# Tuning a minibinder against a TerB family protein

The target is a TerB family tellurite resistance protein from a Bacteroidota bacterium, possibly just one domain of it.

Target sequence: MLYQLEKLNETEKELVLNAPAYITLLIAGADDDITESEIRRSLQLVHTKTYSESIDIQDIYEKIDRDFEDRLTDLIDSLPKTLQEREATILGELSKLNTILPKMDTKISSKYYQSLLSFATFIAQAAGGIVGFDKVSHREEKFVKLPMIKDPKLA

Starting minibinder: SDEERARRKEAFRFLIELLAEFPEGGEIVAEVEDVDEDDIEDLERAERAAERILRRFRRNPDGSLATESIIDLLESLIGVVRILIASL

Backbone model:
């Protein structure tokens, strides 16, 4: 079991494990439905995080990586189909991290939060690739810094 | 383990691919693309190059998504390289 998450109930643990999939859909699905190339990019990013992150959160990413495609597919199927409703749902779910991250060791939660920020950045870069790095859409720019999640070091 | 090391080599190569997507990533890509991941001198050279280039980007912040992305990729690259060194 993941000692990093031991103080969380099962619903809270699932949100921690689902957050990268939520971020993928929030940013890559901002204008249009998520493409297969964006899905493949997100899988590669999760895999890379599993093997490049510090040992403090590596176990979390191993679990995320194992199930990521299924989690992403399930969310695509279950989330609202309209852009506005889907965004509201994702923002609401991700904002729950504000009560979850403080329950974790701050060293762990800080590294996890930073990993989500970097993940969001690379998803945004993939989604806007044909327009270059300085030309991310206003919607992607709005969300890439994850304004719905408070930095656990500041909490 | 040999399997875990292989996965870390995959991450190292993917980070190089991501850096290559940025025009500003050309310098680090040129420094590290020929690294033998089982050669400690190559890995230490890659670490030093990545650290040098990372310092340069940090000294010249422009707030752009590209600069933030390159900084993050360089930090990840250094992390993977250090693990590869430590596990030789």
């Amino acid at each position: 079991m993941l000692y990093q998450l031991e103080k969380l109930n099962e619903t809270e643990k699932e949100l921690v494990l689902n957050a990268p999939a939520y971020i993928t859909l929030l940013i890559a699905g901002a204008d249009d439905d998520i493409t297969e190339s964006e899905i493949r990019r997100s899988l590669q990013l999760v895999h890379t995080k599993t093997y490049s992150e510090s040992i403090d959160i590596q176990d979390i990413y191993e679990k995320i990586d194992r199930d990521f495609e299924d989690r992403l597919t399930d969310l695509i199927d279950s989330l609202p189909k309209t852009l506005q409703e889907r965004e509201a749902t994702i923002l609401g779910e991700l904002s729950k991290l504000n009560t979850i991250l403080p329950k974790m060791d701050t060293k762990i939660s800080s590294k996890y939060y930073q990993s989500l920020l970097s993940f969001a950045t690379f998803i945004a870069q993939a989604a806007g690739g044909i327009v270059g790095f300085d030309k991310v859409s206003h919607r992607e720019e709005k969300f890439v810094k994850l304004p719905m999640i408070k930095d656990p070091k500041l909490a | 383990s040999d399997e875990e090391r292989a996965r870390r080599k995959e991450a190292f190569r993917f980070l190089i691919e991501l850096l290559a997507e940025f025009p500003e990533g050309g310098e680090i890509v040129a420094e590290v693309e020929d690294v033998d991941e089982d050669d400690i001198e190559d890995l230490e050279r890659a670490e030093r190059a990545a650290e040098r280039i990372l310092r340069r980007f940090r000294r010249n912040p422009d707030g752009s998504l590209a600069t933030e992305s390159i900084i993050d990729l360089l930090e990840s690259l250094i992390g993977v390289v250090r693990i590869l060194i430590a596990s030789l």

All structures here are modelled, so read every effect on binding as a prediction rather than a measurement.

## Helix 4 and the target's Val136 loop

In the starting design, Leu65 on the binder's helix 4 rests against the target's Val136. Is Leu65→Arg bad news for binding?

Result: No, it is predicted to be very good news. Arg65 only grazes the target's Phe133, Val136, Glu141 and Val144, while the binder's Arg7 and Val80 gain contacts elsewhere. A positive charge near Glu141 may help, though such light contacts hardly explain so large a gain. This candidate becomes the template, the best design so far, on which new mutations are made.

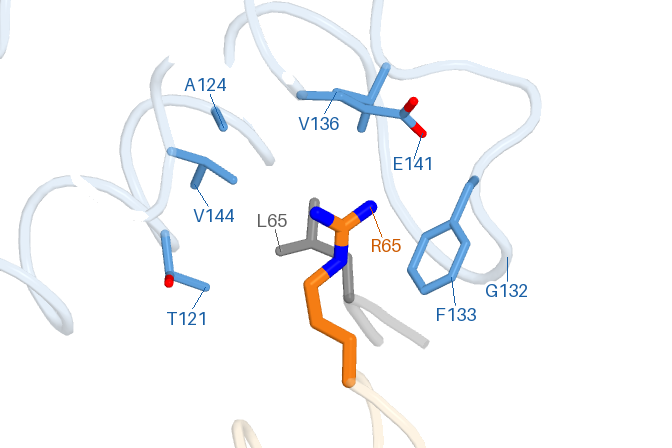
Leu65→Arg near the target's Phe133, Val136, Glu141 and Val144, with the old side chain gray, the new one orange and target residues blue. The close-ups each come from a single predicted structure, whose polar contacts are dashed; a bond that most other predictions lack is treated as absent in the text.

## Helices 1 and 4 around Phe122 and Gln125

The binder's Glu17, in helix 1, brushes the target's Gln44, and its Leu73, in helix 4, sits against the target's Phe122. How does Glu17→Pro/Leu73→Tyr affect the favourability of binding?

Result: Predicted favourability drops sharply, and no reliable complex emerges. Proline lacks the backbone NH that a helix needs, and tyrosine may crowd Phe122. Either could be responsible.

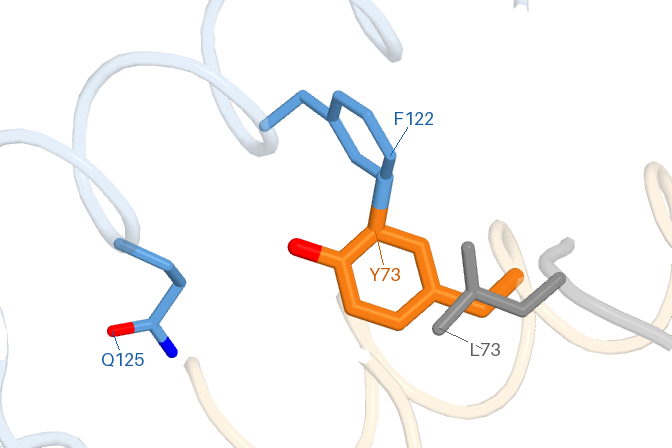
Leu73→Tyr beside the target's Phe122 and Gln125.

Further along helix 4, the binder's Ser76 just reaches the target's Ser52. A quick check on Ser76→Met: gain, loss or wash?

Result: A predicted loss. Met76 lies against the target's Ser52 and Phe122, but the binder's Arg7 gives up its hydrogen bond to the target's Tyr51. The longer side chain may nudge the binder out of position.

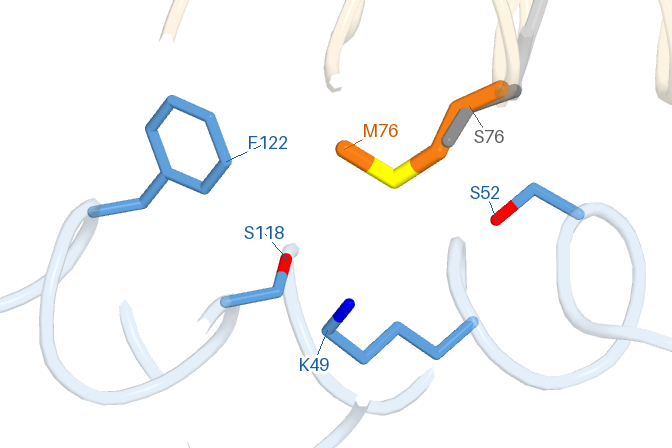
Ser76→Met with the target's Lys49, Ser52, Ser118 and Phe122.

Glu21, in the binder's helix 1, forms a salt bridge with the target's Arg41 and a hydrogen bond with its Gln125. Is the Glu21→Gln variant likely to gain or lose affinity?

Result: It is expected to lose a great deal, with no dependable binding geometry. Glutamine keeps the length and can still form hydrogen bonds, which points to the missing negative charge as the cause.

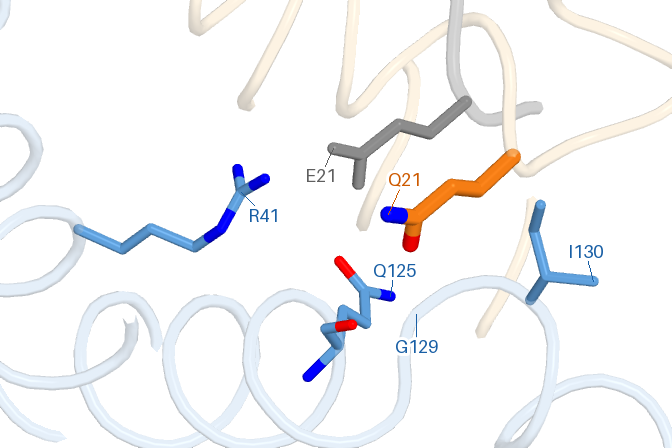
Glu21→Gln near the target's Arg41 and Gln125.

On helix 4, the binder's Ser69 contacts the target's Phe122, and its Val80 leans on the target's Tyr51 and Ser52. Does Ser69→Met/Val80→Thr tighten or loosen the complex?

Result: It greatly loosens the modelled complex. Met69 spreads over the target's Thr121, Phe122 and Gln125, while Thr80 keeps only faint contact with Tyr51 and Ser52. The binder's Phe22 comes off Phe122 and Gln125, and its Phe14 leaves the target's Arg41. Methionine may displace Phe22, or threonine may be too polar for valine's spot; the two effects cannot be separated here.

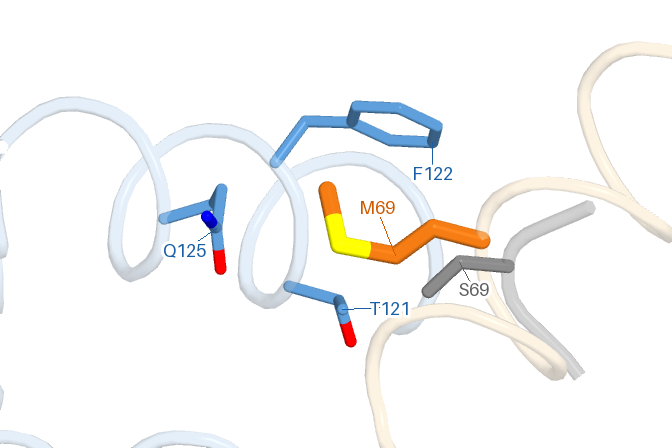
Ser69→Met against the target's Thr121, Phe122 and Gln125.

## The target's His47, Tyr51 and Ser52

Glu10, in the binder's helix 1, makes only glancing contact with the target's His47. Would Glu10→Ile be bad news?

Result: Yes, very bad news in the prediction, which finds no convincing bound arrangement. The old contact is too light to explain this well. Glutamate does hydrogen-bond to His47 in the starting design, however, and isoleucine's side chain cannot.

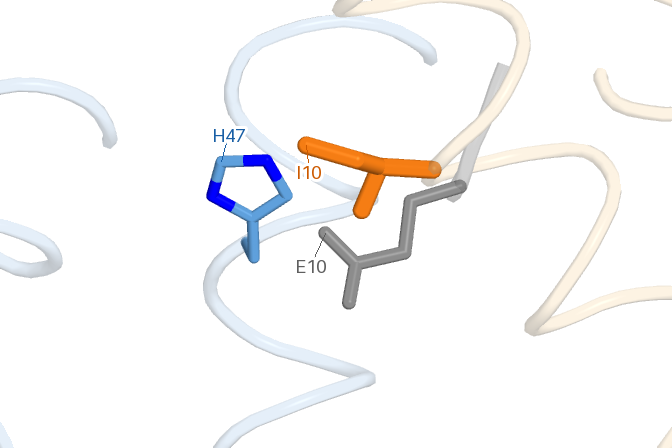
Glu10→Ile next to the target's His47.

Also in helix 1, the binder's Arg7 lies along the target's His47 and Tyr51, hydrogen-bonds to both and forms a salt bridge with its Asp65. The binder's Leu18 rests on the target's Arg41. What does Arg7→Thr/Leu18→Lys do to the favourability of binding?

Result: The computed favourability falls steeply, leaving no trustworthy pose. Threonine lacks arginine's reach and charge, and lysine would bring a positive charge up against Arg41. Both are plausible culprits.

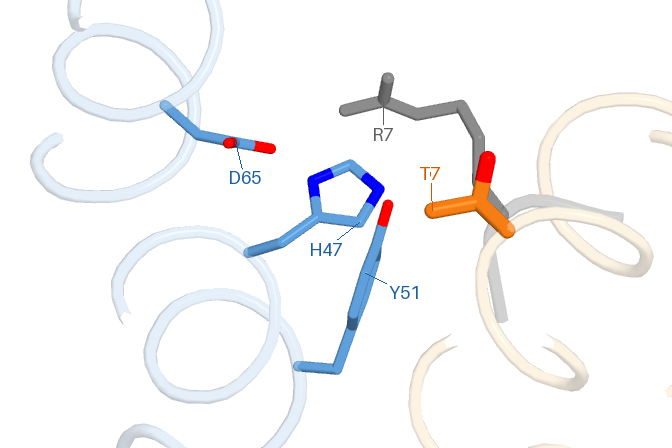
Arg7→Thr with the target's His47, Tyr51 and Asp65.

Gly79, in the binder's helix 4, has no consistent contact with the target. Is Gly79→Ala a gain, a loss or a wash?

Result: A predicted gain. The added methyl group meets the target's Ser52, probably filling a small gap. Alanine also favors a helix more than glycine does, which may steady this stretch. Ala79 joins Arg65 in the template.

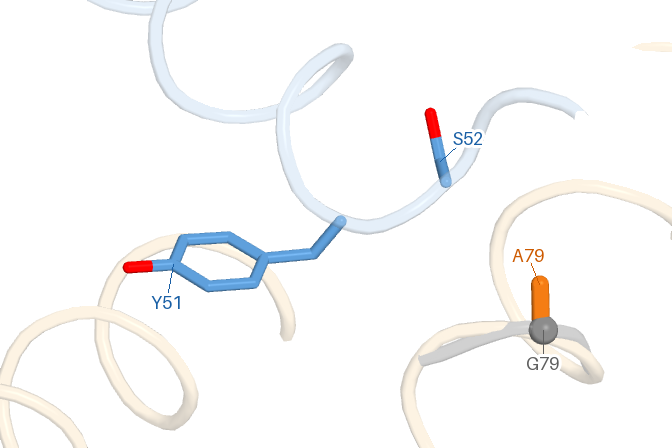
Gly79→Ala beside the target's Tyr51 and Ser52.

## Helix 1 and the loop that follows it

The binder's Glu21 still links the target's Arg41, by a salt bridge, and Gln125, by a hydrogen bond. Should we expect Glu21→Asp to gain or lose affinity?

Result: A large loss is predicted. Asp21 keeps the hydrogen bond but not the salt bridge, and neighboring contacts shift, with the binder's Phe22 moving from the target's Phe122 to Phe133. Aspartate is one carbon shorter than glutamate. Taken with the glutamine result, this suggests that pairing with Arg41 takes both charge and length.

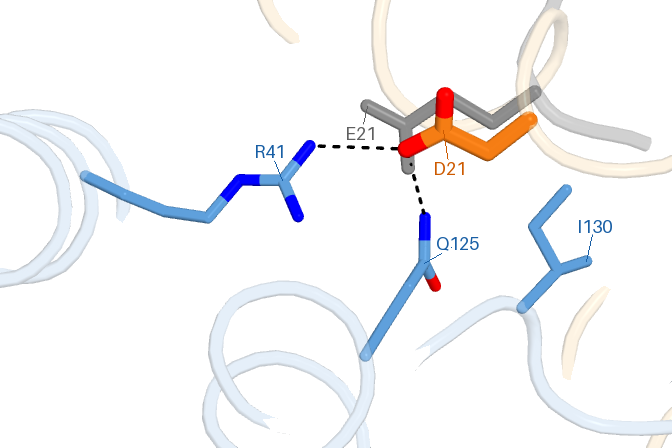
Glu21→Asp with the target's Arg41, Gln125 and Ile130.

Phe22, in the binder's loop after helix 1, nestles against the target's Phe122, Gln125 and Val131, while its Ser76 skims the target's Ser52. In the model, does Phe22→Leu/Ser76→Met tighten or loosen the complex?

Result: It loosens the modelled complex. Leu22 retains only a light touch on Gln125. Met76 again reaches Ser52 and Phe122, and the binder's Val80 loses contact with the target's Tyr51 and Ser52. Since Ser76→Met was already unfavorable alone, the leucine's share of the loss is uncertain.

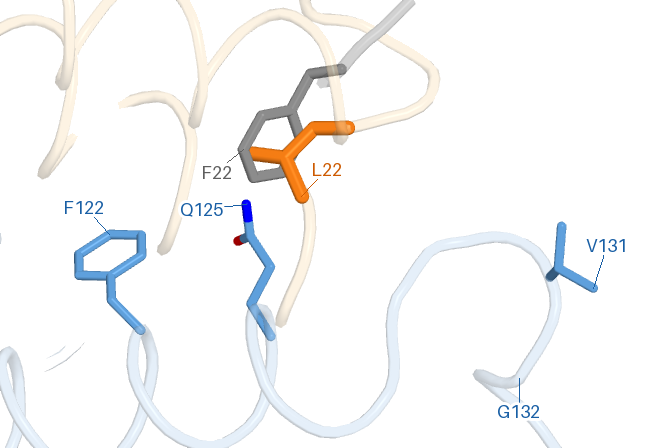
Phe22→Leu near the target's Phe122, Gln125 and Val131.

Midway along helix 1, the binder's Leu15 presses on the target's Thr48. Is Leu15→Ala bad news for binding?

Result: Yes, binding is predicted to weaken. Ala15 scarcely reaches Thr48, and the binder's Ala11 loses that contact too, amid some reshuffling around the target's Tyr51. Leucine's bulk probably provides nonpolar cover that a methyl group cannot.

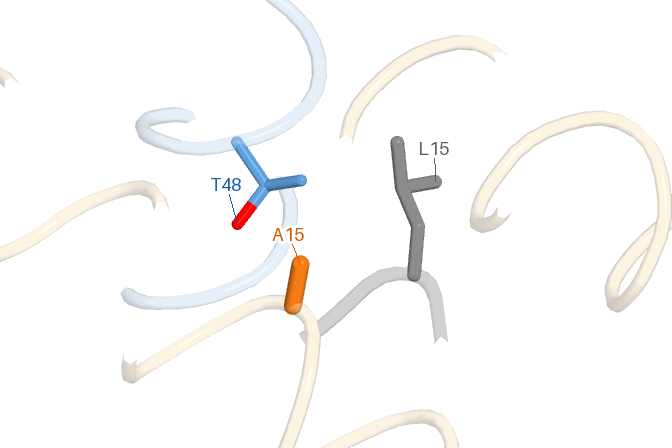
Leu15→Ala facing the target's Thr48.

The template still has Phe22 against the target's Phe122, Gln125 and Val131. How does the favourability of binding respond to Phe22→Tyr?

Result: It is essentially unaffected in the prediction, and the template stays as it is. Tyr22 holds on to Phe122 while letting go of Gln125 and Val131, which hints that the meeting of aromatic rings is the more important contact.

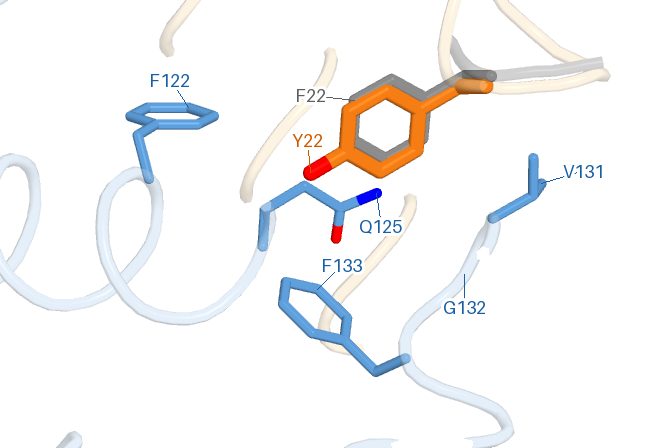
Phe22→Tyr with the target's Phe122, Gln125, Val131 and Phe133.

## The target's helical face, from Arg41 to Tyr51

The binder's Phe14, in helix 1, covers the target's Arg41, Gln44, Leu45 and Thr48. Over on helix 4, its Ser69 touches the target's Phe122. Gain, loss or wash for Phe14→Tyr/Ser69→Val?

Result: A computed gain, and both mutations enter the template. Tyr14 settles against the target's Gln44 and His47, a polar setting that may suit its hydroxyl. Val69 contacts the target's Thr121, Phe122 and Gln125, just as methionine did, so valine's compactness may matter, but neither was tried alone.

Elsewhere, the binder's Arg7 gains a salt bridge to the target's Glu62 and its Glu10 a hydrogen bond to His47, while its Asp72 loses one to the target's Ser118. The credit belongs to the two mutations as a pair.

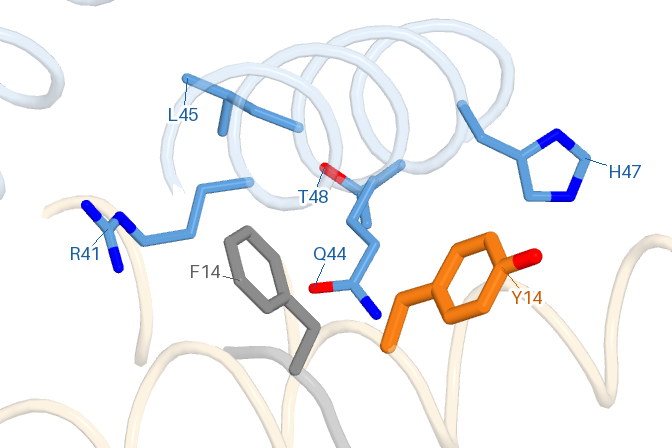
Phe14→Tyr among the target's Arg41, Gln44, Leu45, His47 and Thr48.

Early in helix 1, the binder's Arg8 lies against the target's Tyr51. Is the Arg8→Tyr variant likely to gain or lose affinity?

Result: It is predicted to lose heavily. Tyr8 stays on Tyr51 and adds a hydrogen bond to the target's Gln58. Next door, however, the binder's Arg7 loses its packing against the target's His47, its hydrogen bond to Tyr51 and its salt bridge to Glu62. The rigid ring seems to win its new contact at its neighbor's expense.

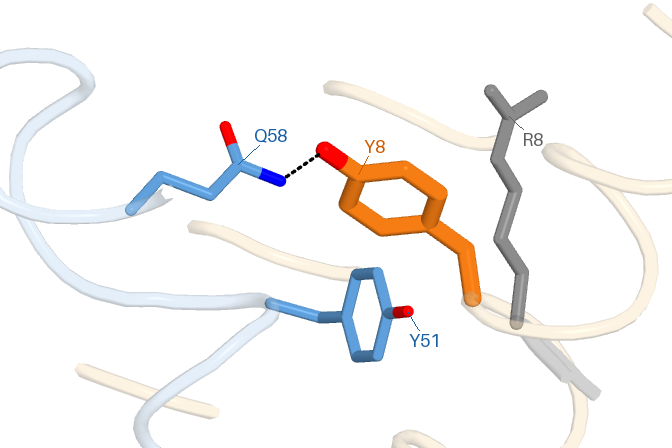
Arg8→Tyr with the target's Tyr51 and Gln58.

In helix 1, the binder's Glu17 now hydrogen-bonds to the target's Gln44, and its Leu18 fits against the target's Arg41, Gln44, Leu45 and Phe122. Does Glu17→Gln/Leu18→Met make the complex tighter or looser?

Result: Neither; the modelled complex is about as tight as before, so the template is unchanged. Gln17 preserves the hydrogen bond, and Met18 covers much the same patch, trading Arg41 for the target's Thr48. Each mutation appears to keep the chemistry its site needs, though opposing effects could be cancelling.

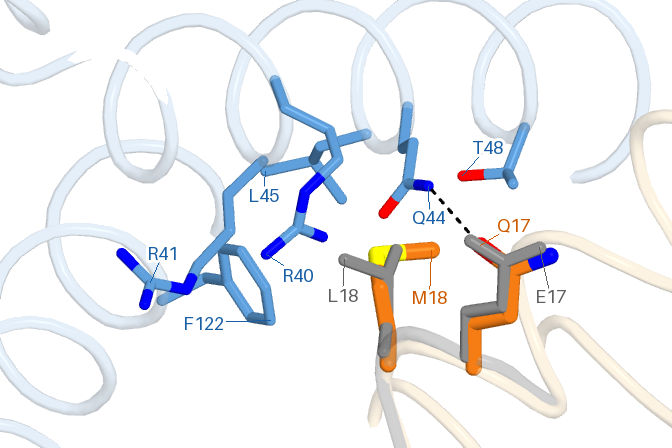
Glu17→Gln/Leu18→Met near the target's Arg41, Gln44, Leu45, Thr48 and Phe122.

The template's Arg8 remains against the target's Tyr51. Is Arg8→Ile bad news for binding?

Result: No, it is predicted to be neither good nor bad, and it is not carried forward. Ile8 also rests on Tyr51, and Arg7 keeps its contacts, though the binder's Glu10 no longer packs against the target's His47. Position 8 apparently needs no charge, which suggests that tyrosine's trouble lay in its ring and the disturbance to Arg7.

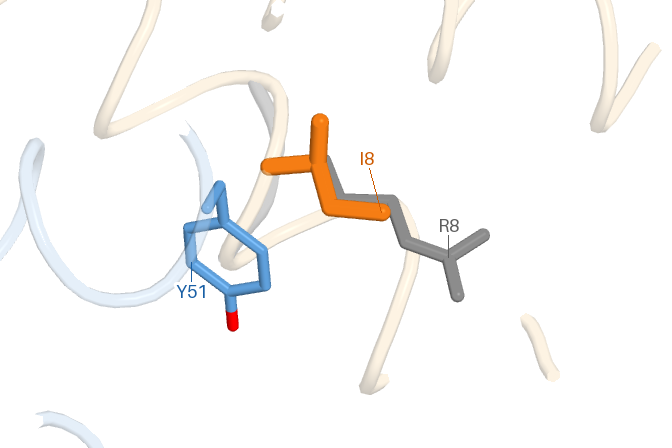
Arg8→Ile against the target's Tyr51.

## The whole interface

The best design carries Phe14→Tyr/Leu65→Arg/Ser69→Val/Gly79→Ala. It is predicted to bind far better than the starting design, with a confidently modelled interface. In this complex, the binder's Arg65 lies along the target's Thr121, Ala124 and Gln125 and forms a salt bridge with its Glu141, supporting the idea that the charge is useful there.

Final sequence: SDEERARRKEAFRYLIELLAEFPEGGEIVAEVEDVDEDDIEDLERAERAAERILRRFRRNPDGSRATEVIIDLLESLIAVVRILIASL

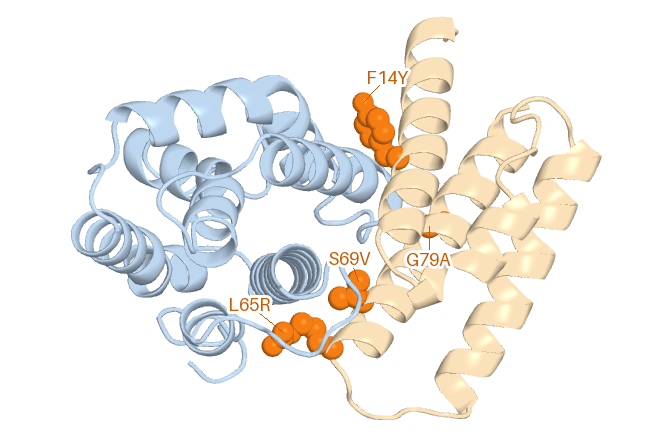
The final complex, with the target pale blue, the binder pale orange and the side chains that differ from the start as orange spheres.

## What this target wants

The predictions favor a binder that grips with helices 1 and 4, using long charged side chains matched to the target's own. The clearest cases are glutamate at binder position 21, reaching the target's Arg40 and Arg41, and arginine at 65, facing its Glu141. The binder's Arg7 ties together the target's His47, Tyr51, Glu62 and Asp65, with Glu10 supporting it at His47.

Between these charges, the models favor well-fitted nonpolar contacts: the binder's Leu15 on the target's Thr48, and its Leu18, Leu73 and an aromatic ring at 22 around the target's Phe122. Tyr14 and Val69 are favored together. Facing the target's Ser52, small residues do well, with serine at binder position 76 and alanine at 79. There is some latitude for isoleucine at 8, tyrosine at 22, and glutamine at 17 paired with methionine at 18.

The predictions argue against neutralizing or shortening the binder's Glu21, swapping Glu10 for isoleucine, or trimming Leu15 to alanine. They also disfavor methionine at 76 and tyrosine at 8, which each make a new contact but loosen Arg7's hold on the target.